# Minibinder substitutions against cell division protein DedD

The target was cell division protein DedD from Bacteria candidate phyla.

Target sequence: MSTQEKWLNQGSIKDHGHLKPNEISQDQYFMDICRVVGEKGSCNRGRSGCVIVKEGQVIATGFVDAPAGSENCDMIGHQMRTIIKDTGEATQHCMRNCCAELNAIANASRQGVSLEGATLYTKMTPCYVRHCVHLIVSSGIKRVVCEKRFHDAELSEEIFQKAGVEISYLEEGIQEY

Starting binder: NEKERKERQEEIRIMLEALIPLLRSKLKEEKDKEIAEEAGYYLGAAEALLRIVKNVSLSPVQQEHAVEFINFHFEFAQ

Backbone model:
């Protein structure tokens, strides 16, 4: 074997020509599942999904389901809540995004599976900081992975950081509504 | 410290047992469909937290966040 051939094959790397080791991260894999779960949502405004993972396994899913009814869910609109900060600033938050996270946590709990140390996958930074973020921390979830960062994410991120909950984003930049 | 943690965990359990009937009543009696739907989601979350509190010892930080969750939803339910 020539010295050149030895170097080309060093490190146990074989030239497969057309295939590489699968480079999709575990986080991207579970986020893709989160997107599929969200497609079970009943309307275009409620296609948010949430996936909870522990020890490499999906232990729960949640999605927003439309209210019972035969009419177009688009006529209901978003469940927006205006929050007035102590500074007087008004911000808008969609409650239906939080509903996917709440449903996933509730579903995991009904199955009797411990959430301690779990990773929660969701589309954006958990909105409505004071109720979704607090439940996530209280449940024992240690890591939150979002597809995109919500532009008004700073309070949620601070609360997670102080509580020892890691938060990370798969996409760079800030996604506006 | 452990005694205080256990006492606070018991307080959280009691607070959740008081909150859940209020959320259930709000869900059942509320005529605004969006508010009733919201109550349903909060009820599910509160029931989940009660199951957690009954089965898992919460750290002091987890207890603080449980109380914040509970107090906010008391305000919603009233």
């Amino acid at each position: 074997m020539s010295t050149q051939e030895k170097w080309l094959n060093q490190g146990s790397i074989k030239d497969h020509g057309h295939l590489k080791p699968n480079e999709i991260s575990q986080d991207q894999y579970f986020m893709d599942i989160c997107r599929v779960v969200g497609e079970k949502g009943s309307c275009n405004r409620g296609r948010s999904g949430c996936v909870i993972v522990k020890e490499g396994q999906v232990i729960a899913t949640g999605f927003v389901d439309a209210p019972a009814g035969s009419e177009n869910c688009d006529m209901i609109g978003h469940q927006m809540r205006t929050i007035i900060k102590d500074t007087g600033e008004a911000t808008q938050h969609c409650m239906r995004n939080c509903c996917a996270e709440l449903n996933a946590i509730a579903n995991a709990s009904r199955q009797g599976v411990s959430l301690e140390g779990a990773t929660l996958y969701t589309k954006m930074t958990p909105c409505y900081v004071r109720h979704c973020v607090h439940l996530i921390v209280s449940s024992g979830i240690k890591r939150v992975v979002c597809e995109k960062r919500f532009h008004d994410a700073e309070l949620s991120e601070e609360i997670f950081q102080k509580a020892g909950v890691e938060i990370s984003y798969l996409e760079e930049g800030i996604q506006e509504y | 410290n452990e005694k205080e943690r256990k006492e606070r965990q018991e307080e959280i359990r009691i607070m959740l047992e008081a909150l859940i009937p209020l959320l259930r009543s709000k869900l059942k009696e509320e005529k605004d469909k969006e508010i009733a739907e919201e109550a349903g989601y909060y009820l599910g979350a509160a029931e989940a937290l009660l199951r957690i509190v009954k089965n898992v010892s919460l750290s002091p930080v987890q207890q603080e966040h449980a109380v914040e969750f509970i107090n906010f939803h008391f305000e919603f339910a009233q």

All structures and effects described here were computed, and none was confirmed by experiment.

## Trial 1: Q62->W

Predicted binding deteriorated sharply after Q62->W in binder helix 3. Q62 had rested against target S138 and hydrogen-bonded to it through the binder backbone. The variant could not be placed on the target reliably, suggesting that a large aromatic ring was a poor substitute for the flexible, polar glutamine.

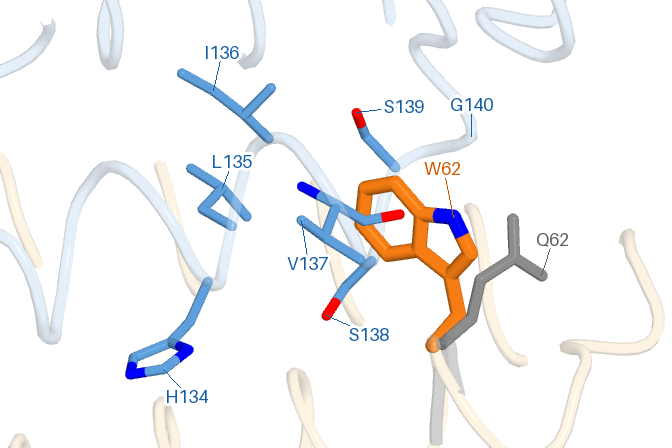
Q62->W laid onto the earlier pose near target V137, S138 and S139, with the old side chain gray, the new one orange and target residues blue. The close-ups each come from a single predicted structure, whose polar contacts are dashed; some don't hold up in repeat predictions, and the text doesn't count them.

## Trial 2: L49->F

Following L49->F in helix 2, the binder was expected to bind much less tightly. L49 had made a hydrophobic contact with target L135, but with phenylalanine the model found no dependable binding arrangement. The ring kept the nonpolar character, so its size or shape was the likelier problem.

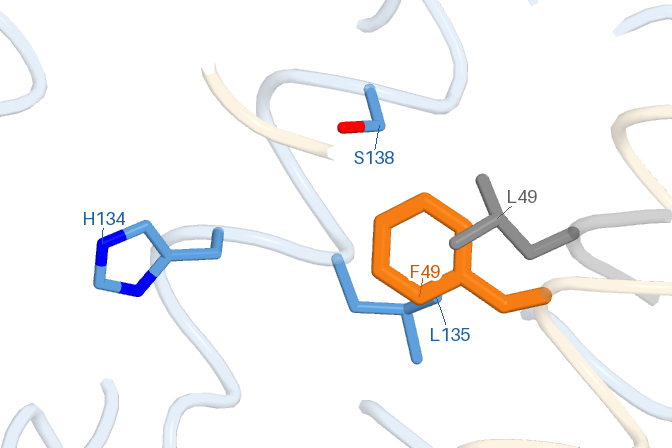
L49->F beside target H134, L135 and S138.

## Trial 3: I52->V

The I52->V variant's predicted affinity sank far below that of the current lead, still the starting binder. I52, in helix 2, had leaned on target S139. Valine is only one carbon smaller, yet the complex became uncertain. The extra reach of isoleucine may have mattered, although that contact hardly explained so large a loss.

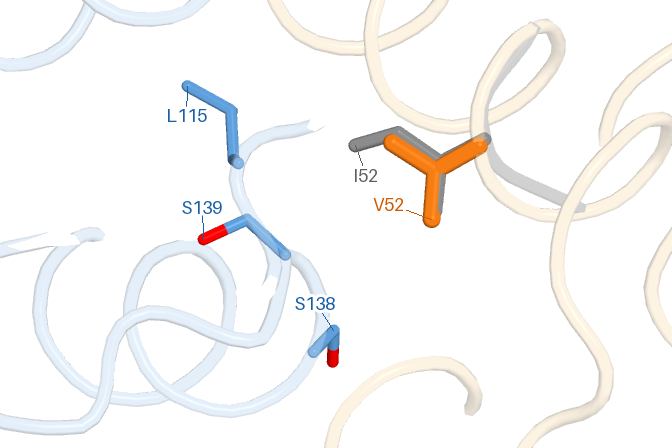
I52->V laid onto the earlier pose near target L115, S138 and S139.

## Trial 4: A48->G and L49->F

Modelled binding fell steeply after A48->G and L49->F together. Binder A48 had sat against target I105 and A106, with a backbone hydrogen bond to S109, while its neighbour L49 met target L135. No reliable placement emerged. Glycine removes a methyl group and tends to loosen helices, but L49->F had been damaging alone, so the effect of glycine remained unknown.

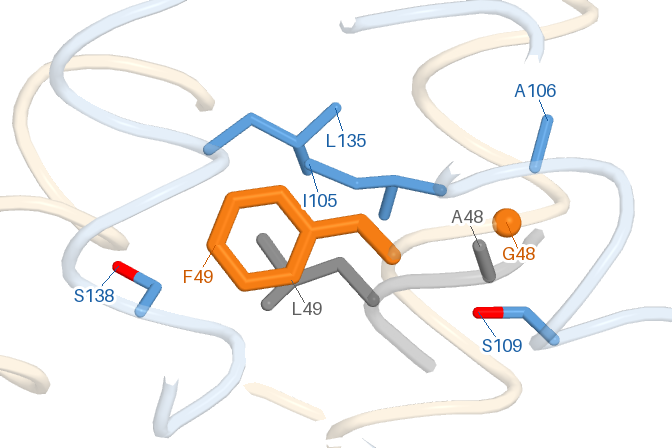
A48->G and L49->F near target I105, A106, S109 and L135.

## Trial 5: E37->R and F76->M

With E37->R and F76->M, the binder was predicted to hold the target far more weakly. E37, in helix 2, had formed a salt bridge with target R96. Arginine touched target P67 instead and put a positive charge close to R96. Binder position 76, in helix 3, had no consistent contact either way. Charge repulsion was the plausible cause, though neither substitution was tested alone.

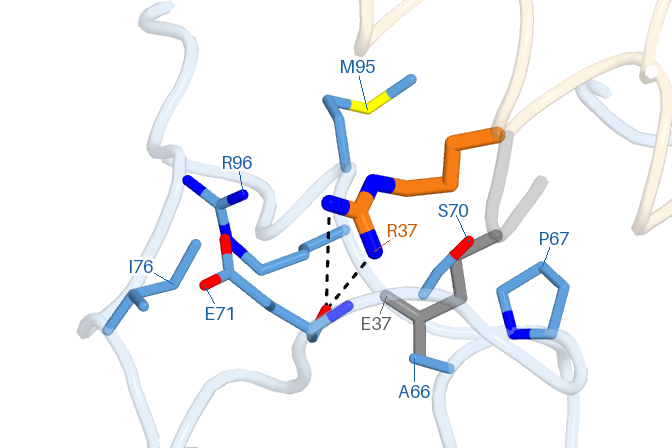
E37->R near target P67, M95 and R96.

## Trial 6: Y41->A

The Y41->A variant's computed affinity rose above that of the current lead. Y41, in helix 2, had hydrogen-bonded to the backbone of target D65 and lain against C99 and N103. Alanine kept C99 and touched target L102, while binder A48 lost its contact with target A106 and its hydrogen bond to S109.

The small side chain may have let the helix settle more comfortably against the target, outweighing the lost bonds. This variant became the current lead.

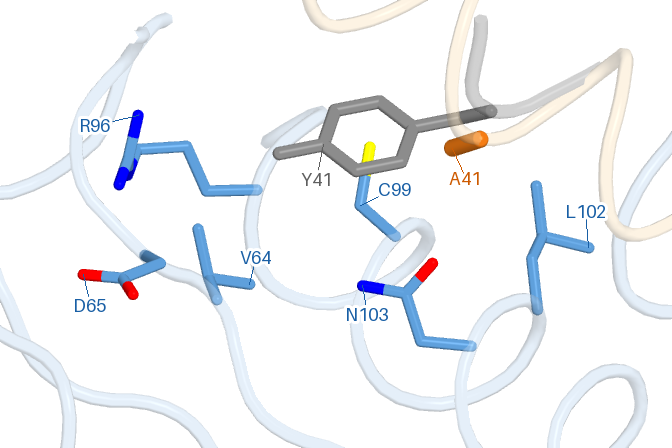
Y41->A among target D65, C99, L102 and N103.

## Trial 7: A66->F

Predicted binding worsened greatly after A66->F in helix 3. The backbone of binder A66 had hydrogen-bonded to target S138, which requires a close approach. The variant had no trustworthy pose, probably because the ring could not fit in so narrow a space.

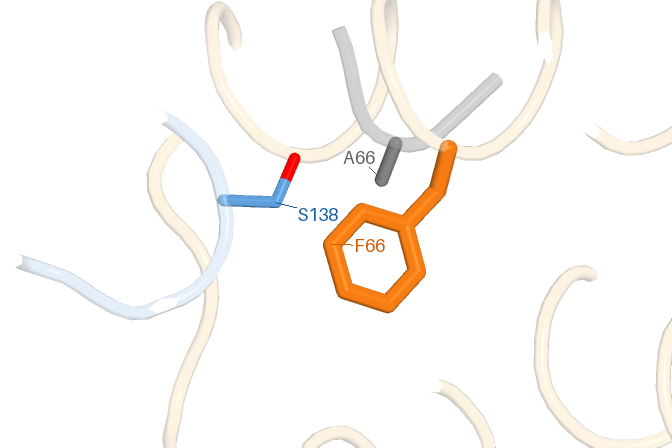
A66->F beside target S138.

## Trial 8: V61->Y

Following V61->Y in helix 3, the binder was expected to bind about as tightly as the current lead. Valine had touched target A163. Tyrosine also reached V137 and K162 and hydrogen-bonded to the backbone of I159. Binder Q62 gained packing and a hydrogen bond with target V137, binder H65 met target I159, and binder R51 no longer held its charge near target R110.

The position evidently had room, but the added contacts brought no clear benefit, and V61 was retained.

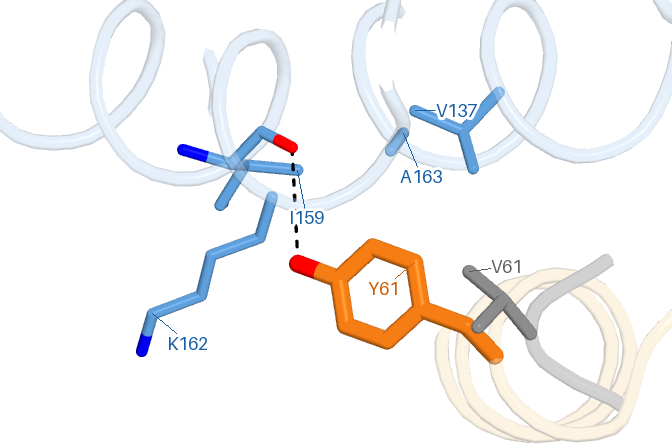
V61->Y near target V137, I159, K162 and A163.

## Trial 9: Q62->M

The Q62->M variant's predicted affinity dropped far below that of the current lead. Glutamine had lain against target S138, whereas methionine left the binder's placement unresolved. Methionine is close to glutamine in size, so bulk alone could not account for both replacements at this position. Both removed the amide, suggesting that it suited this polar spot.

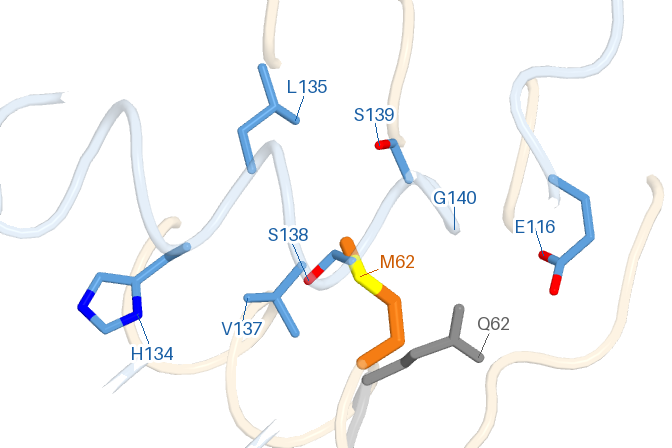
Q62->M laid onto the earlier pose near target V137, S138 and S139.

## Trial 10: Y42->F and H65->A

Modelled binding improved after Y42->F in helix 2 and H65->A in helix 3. F42 kept the tyrosine's contact with target L102 and also touched R130. Binder A65 gave up the histidine's hydrogen bond to target H134 but still met H134 and V137. Binder E38 gained a salt bridge with target R130, and binder Q62 now packed against target V137 and hydrogen-bonded to its backbone.

Trimming these side chains may have allowed a closer fit, but their separate contributions were unknown. Both were carried into the current lead.

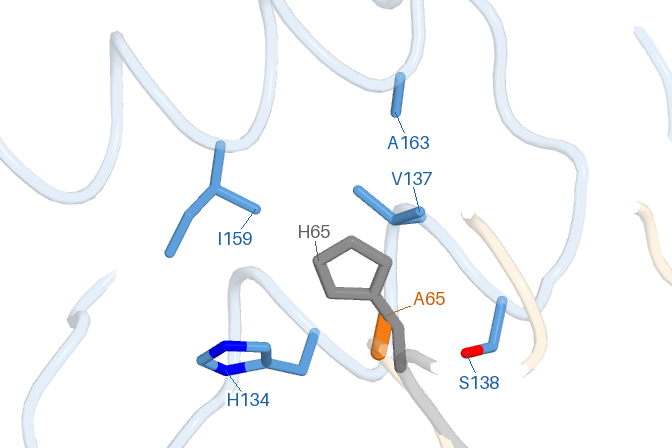
H65->A near target H134, V137 and S138.

## Trial 11: G44->S

With G44->S in helix 2, the binder was predicted to bind less tightly. Glycine had only grazed target A106 and R110. Serine grazed A106 alone, and binder A41 lost contact with target C99. Even this small side chain may have nudged the helix away from the target, so G44 stayed.

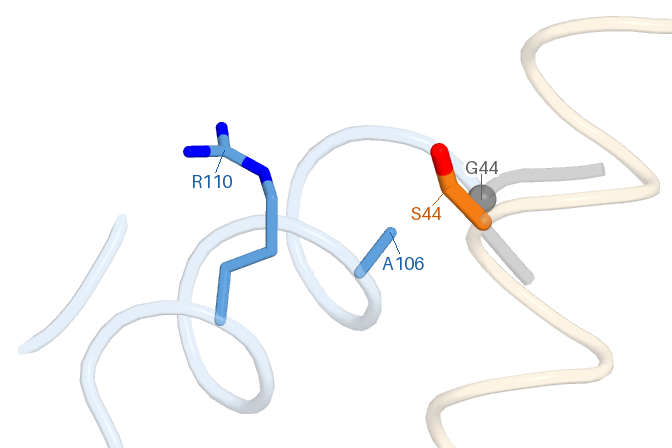
G44->S near target A106 and R110.

## Trial 12: H73->L

The H73->L variant's computed affinity exceeded that of the current lead. H73, in helix 3, had only brushed target R130, and leucine made no lasting contact with the target. Binder F69 gained target L102, while binder L49 lost target L135.

These contacts did not clearly explain the gain. Leucine favors helices and may have steadied the binder itself. The variant became the current lead.

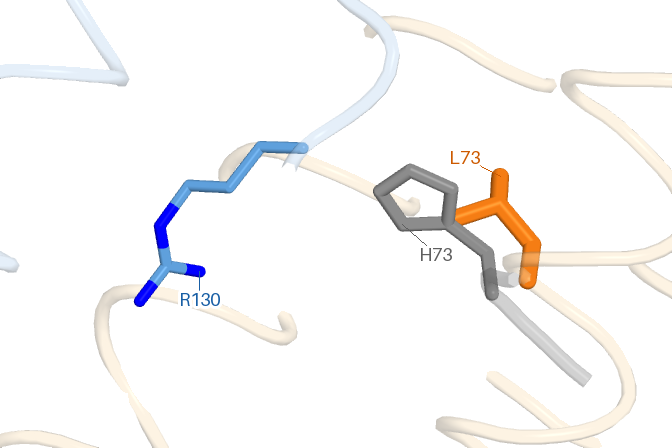
H73->L near target R130.

## Trial 13: A45->V

Predicted binding deteriorated markedly after A45->V in helix 2. Alanine had sat against target L102. Valine also reached A106 and L135, and binder A48 regained its hydrogen bond to target S109. However, binder A41 lost target C99, and binder Q62 and A66 lost their backbone hydrogen bonds to target S138. The branched side chain seemed to act as a wedge, adding local contacts while displacing both helices.

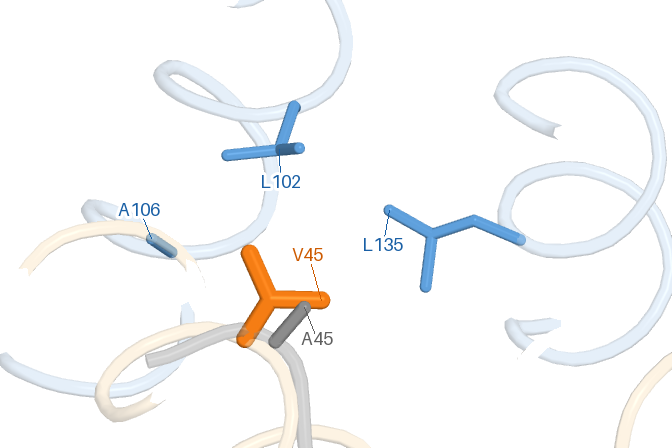
A45->V among target L102, A106 and L135.

## Trial 14: F72->D

Following F72->D in helix 3, the binder was expected to bind far less tightly. The ring had covered R130 and H131 in a target loop. Aspartate touched only H131 and formed no salt bridge with R130. This loop appeared to favor a broad packing surface over a short, negatively charged side chain.

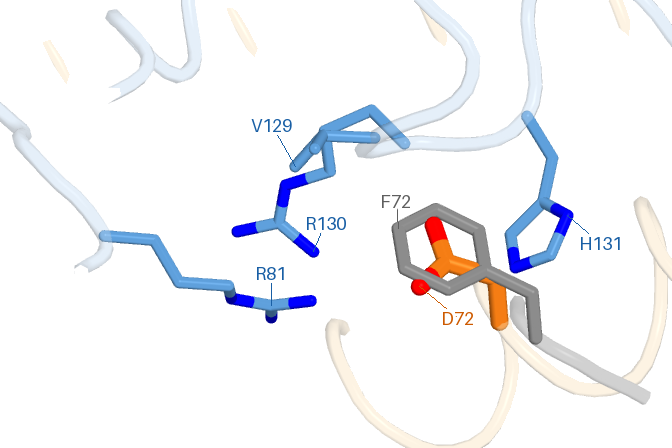
F72->D beside target R130 and H131.

## Trial 15: F42->Q

The F42->Q variant's predicted affinity stayed about level with that of the current lead. F42 had rested on target L102, which glutamine scarcely reached. An aromatic ring therefore seemed dispensable here, perhaps because binder A41, A45 and F69 also covered L102. With no clear gain, F42 was kept.

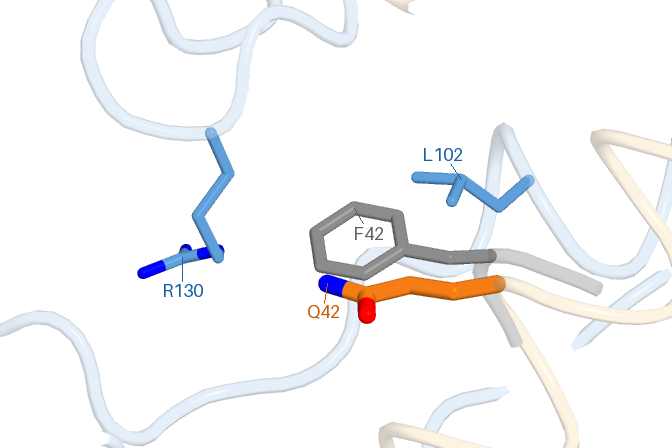
F42->Q near target L102 and R130.

## Trial 16: F42->I and A45->L

Modelled binding declined heavily after F42->I and A45->L. Both original helix 2 residues had contacted target L102, and the double variant had no convincing pose. Position 42 had tolerated glutamine, while position 45 had fared badly with valine. Crowding by L45 was therefore the likelier cause, although the pair did not separate the effects.

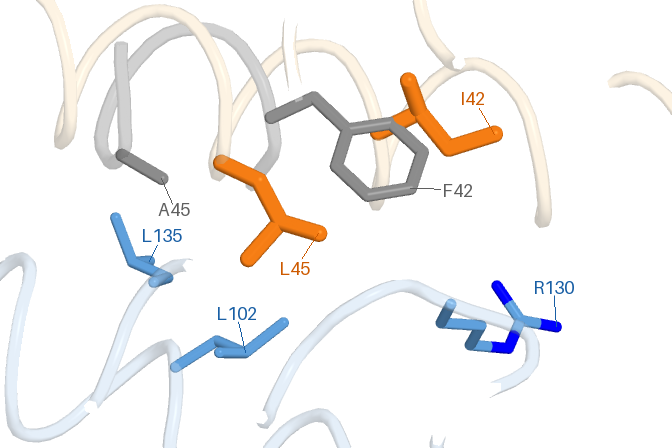
F42->I and A45->L near target L102, R130 and L135.

## Trial 17: A48->Q

With A48->Q in helix 2, the binder was predicted to bind much more weakly. Alanine had touched target I105. Glutamine kept that contact, reached S109 and hydrogen-bonded to the backbone of target V113. Meanwhile, binder A45 shifted from target L102 to L135, binder A41 lost target C99, and binder Q62 lost its backbone hydrogen bond to target S138. The longer side chain apparently made its new contacts at the expense of the wider fit.

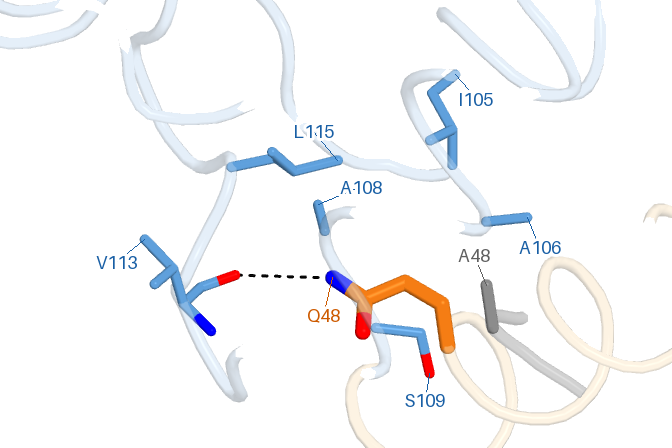
A48->Q near target I105, S109 and V113.

## The final design

The best design came from trial 12 and carried Y41->A, Y42->F, H65->A and H73->L. Its interface was modelled with confidence, and its predicted binding was far better than that of the starting binder.

Final sequence: NEKERKERQEEIRIMLEALIPLLRSKLKEEKDKEIAEEAGAFLGAAEALLRIVKNVSLSPVQQEAAVEFINFLFEFAQ

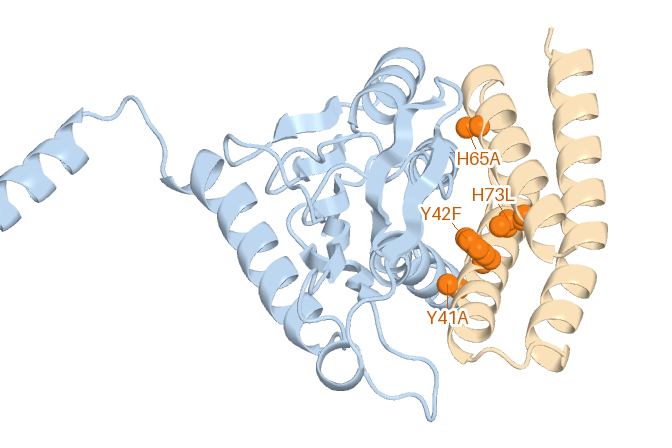
The final complex, with the target pale blue, the binder pale orange and the side chains that differ from the start as orange spheres.

## What the predictions favored

Along binder helix 2, the predictions favored small side chains facing the target helix that carries C99, L102, I105 and A106. Alanine suited binder positions 41, 45 and 48, and glycine suited 44. Beyond this stretch, binder L49 and I52 did not tolerate even the conservative replacements tried. Acidic binder residues complemented the target's arginines, with E34 paired to R96 and E38 to R130 in the final model.

On binder helix 3, the predictions favored glutamine at 62 and alanine at 66, close to target V137 and S138. Alanine at 65 and leucine at 73 belonged to the best design, although the former was never tested alone. The aromatic rings of binder F69 and F72 covered the region around target H131, with F69 reaching L102 and L135 and F72 reaching R130. Binder positions 42 and 61 allowed some variation.

The changes to avoid were added bulk at binder positions 44, 45, 48, 49 and 66, a shorter side chain at 52, hydrophobic replacements for Q62, aspartate at 72 and, probably, a positive charge near target R96. Overall, the predictions favored a close fit of both helices over extra contacts from any one side chain.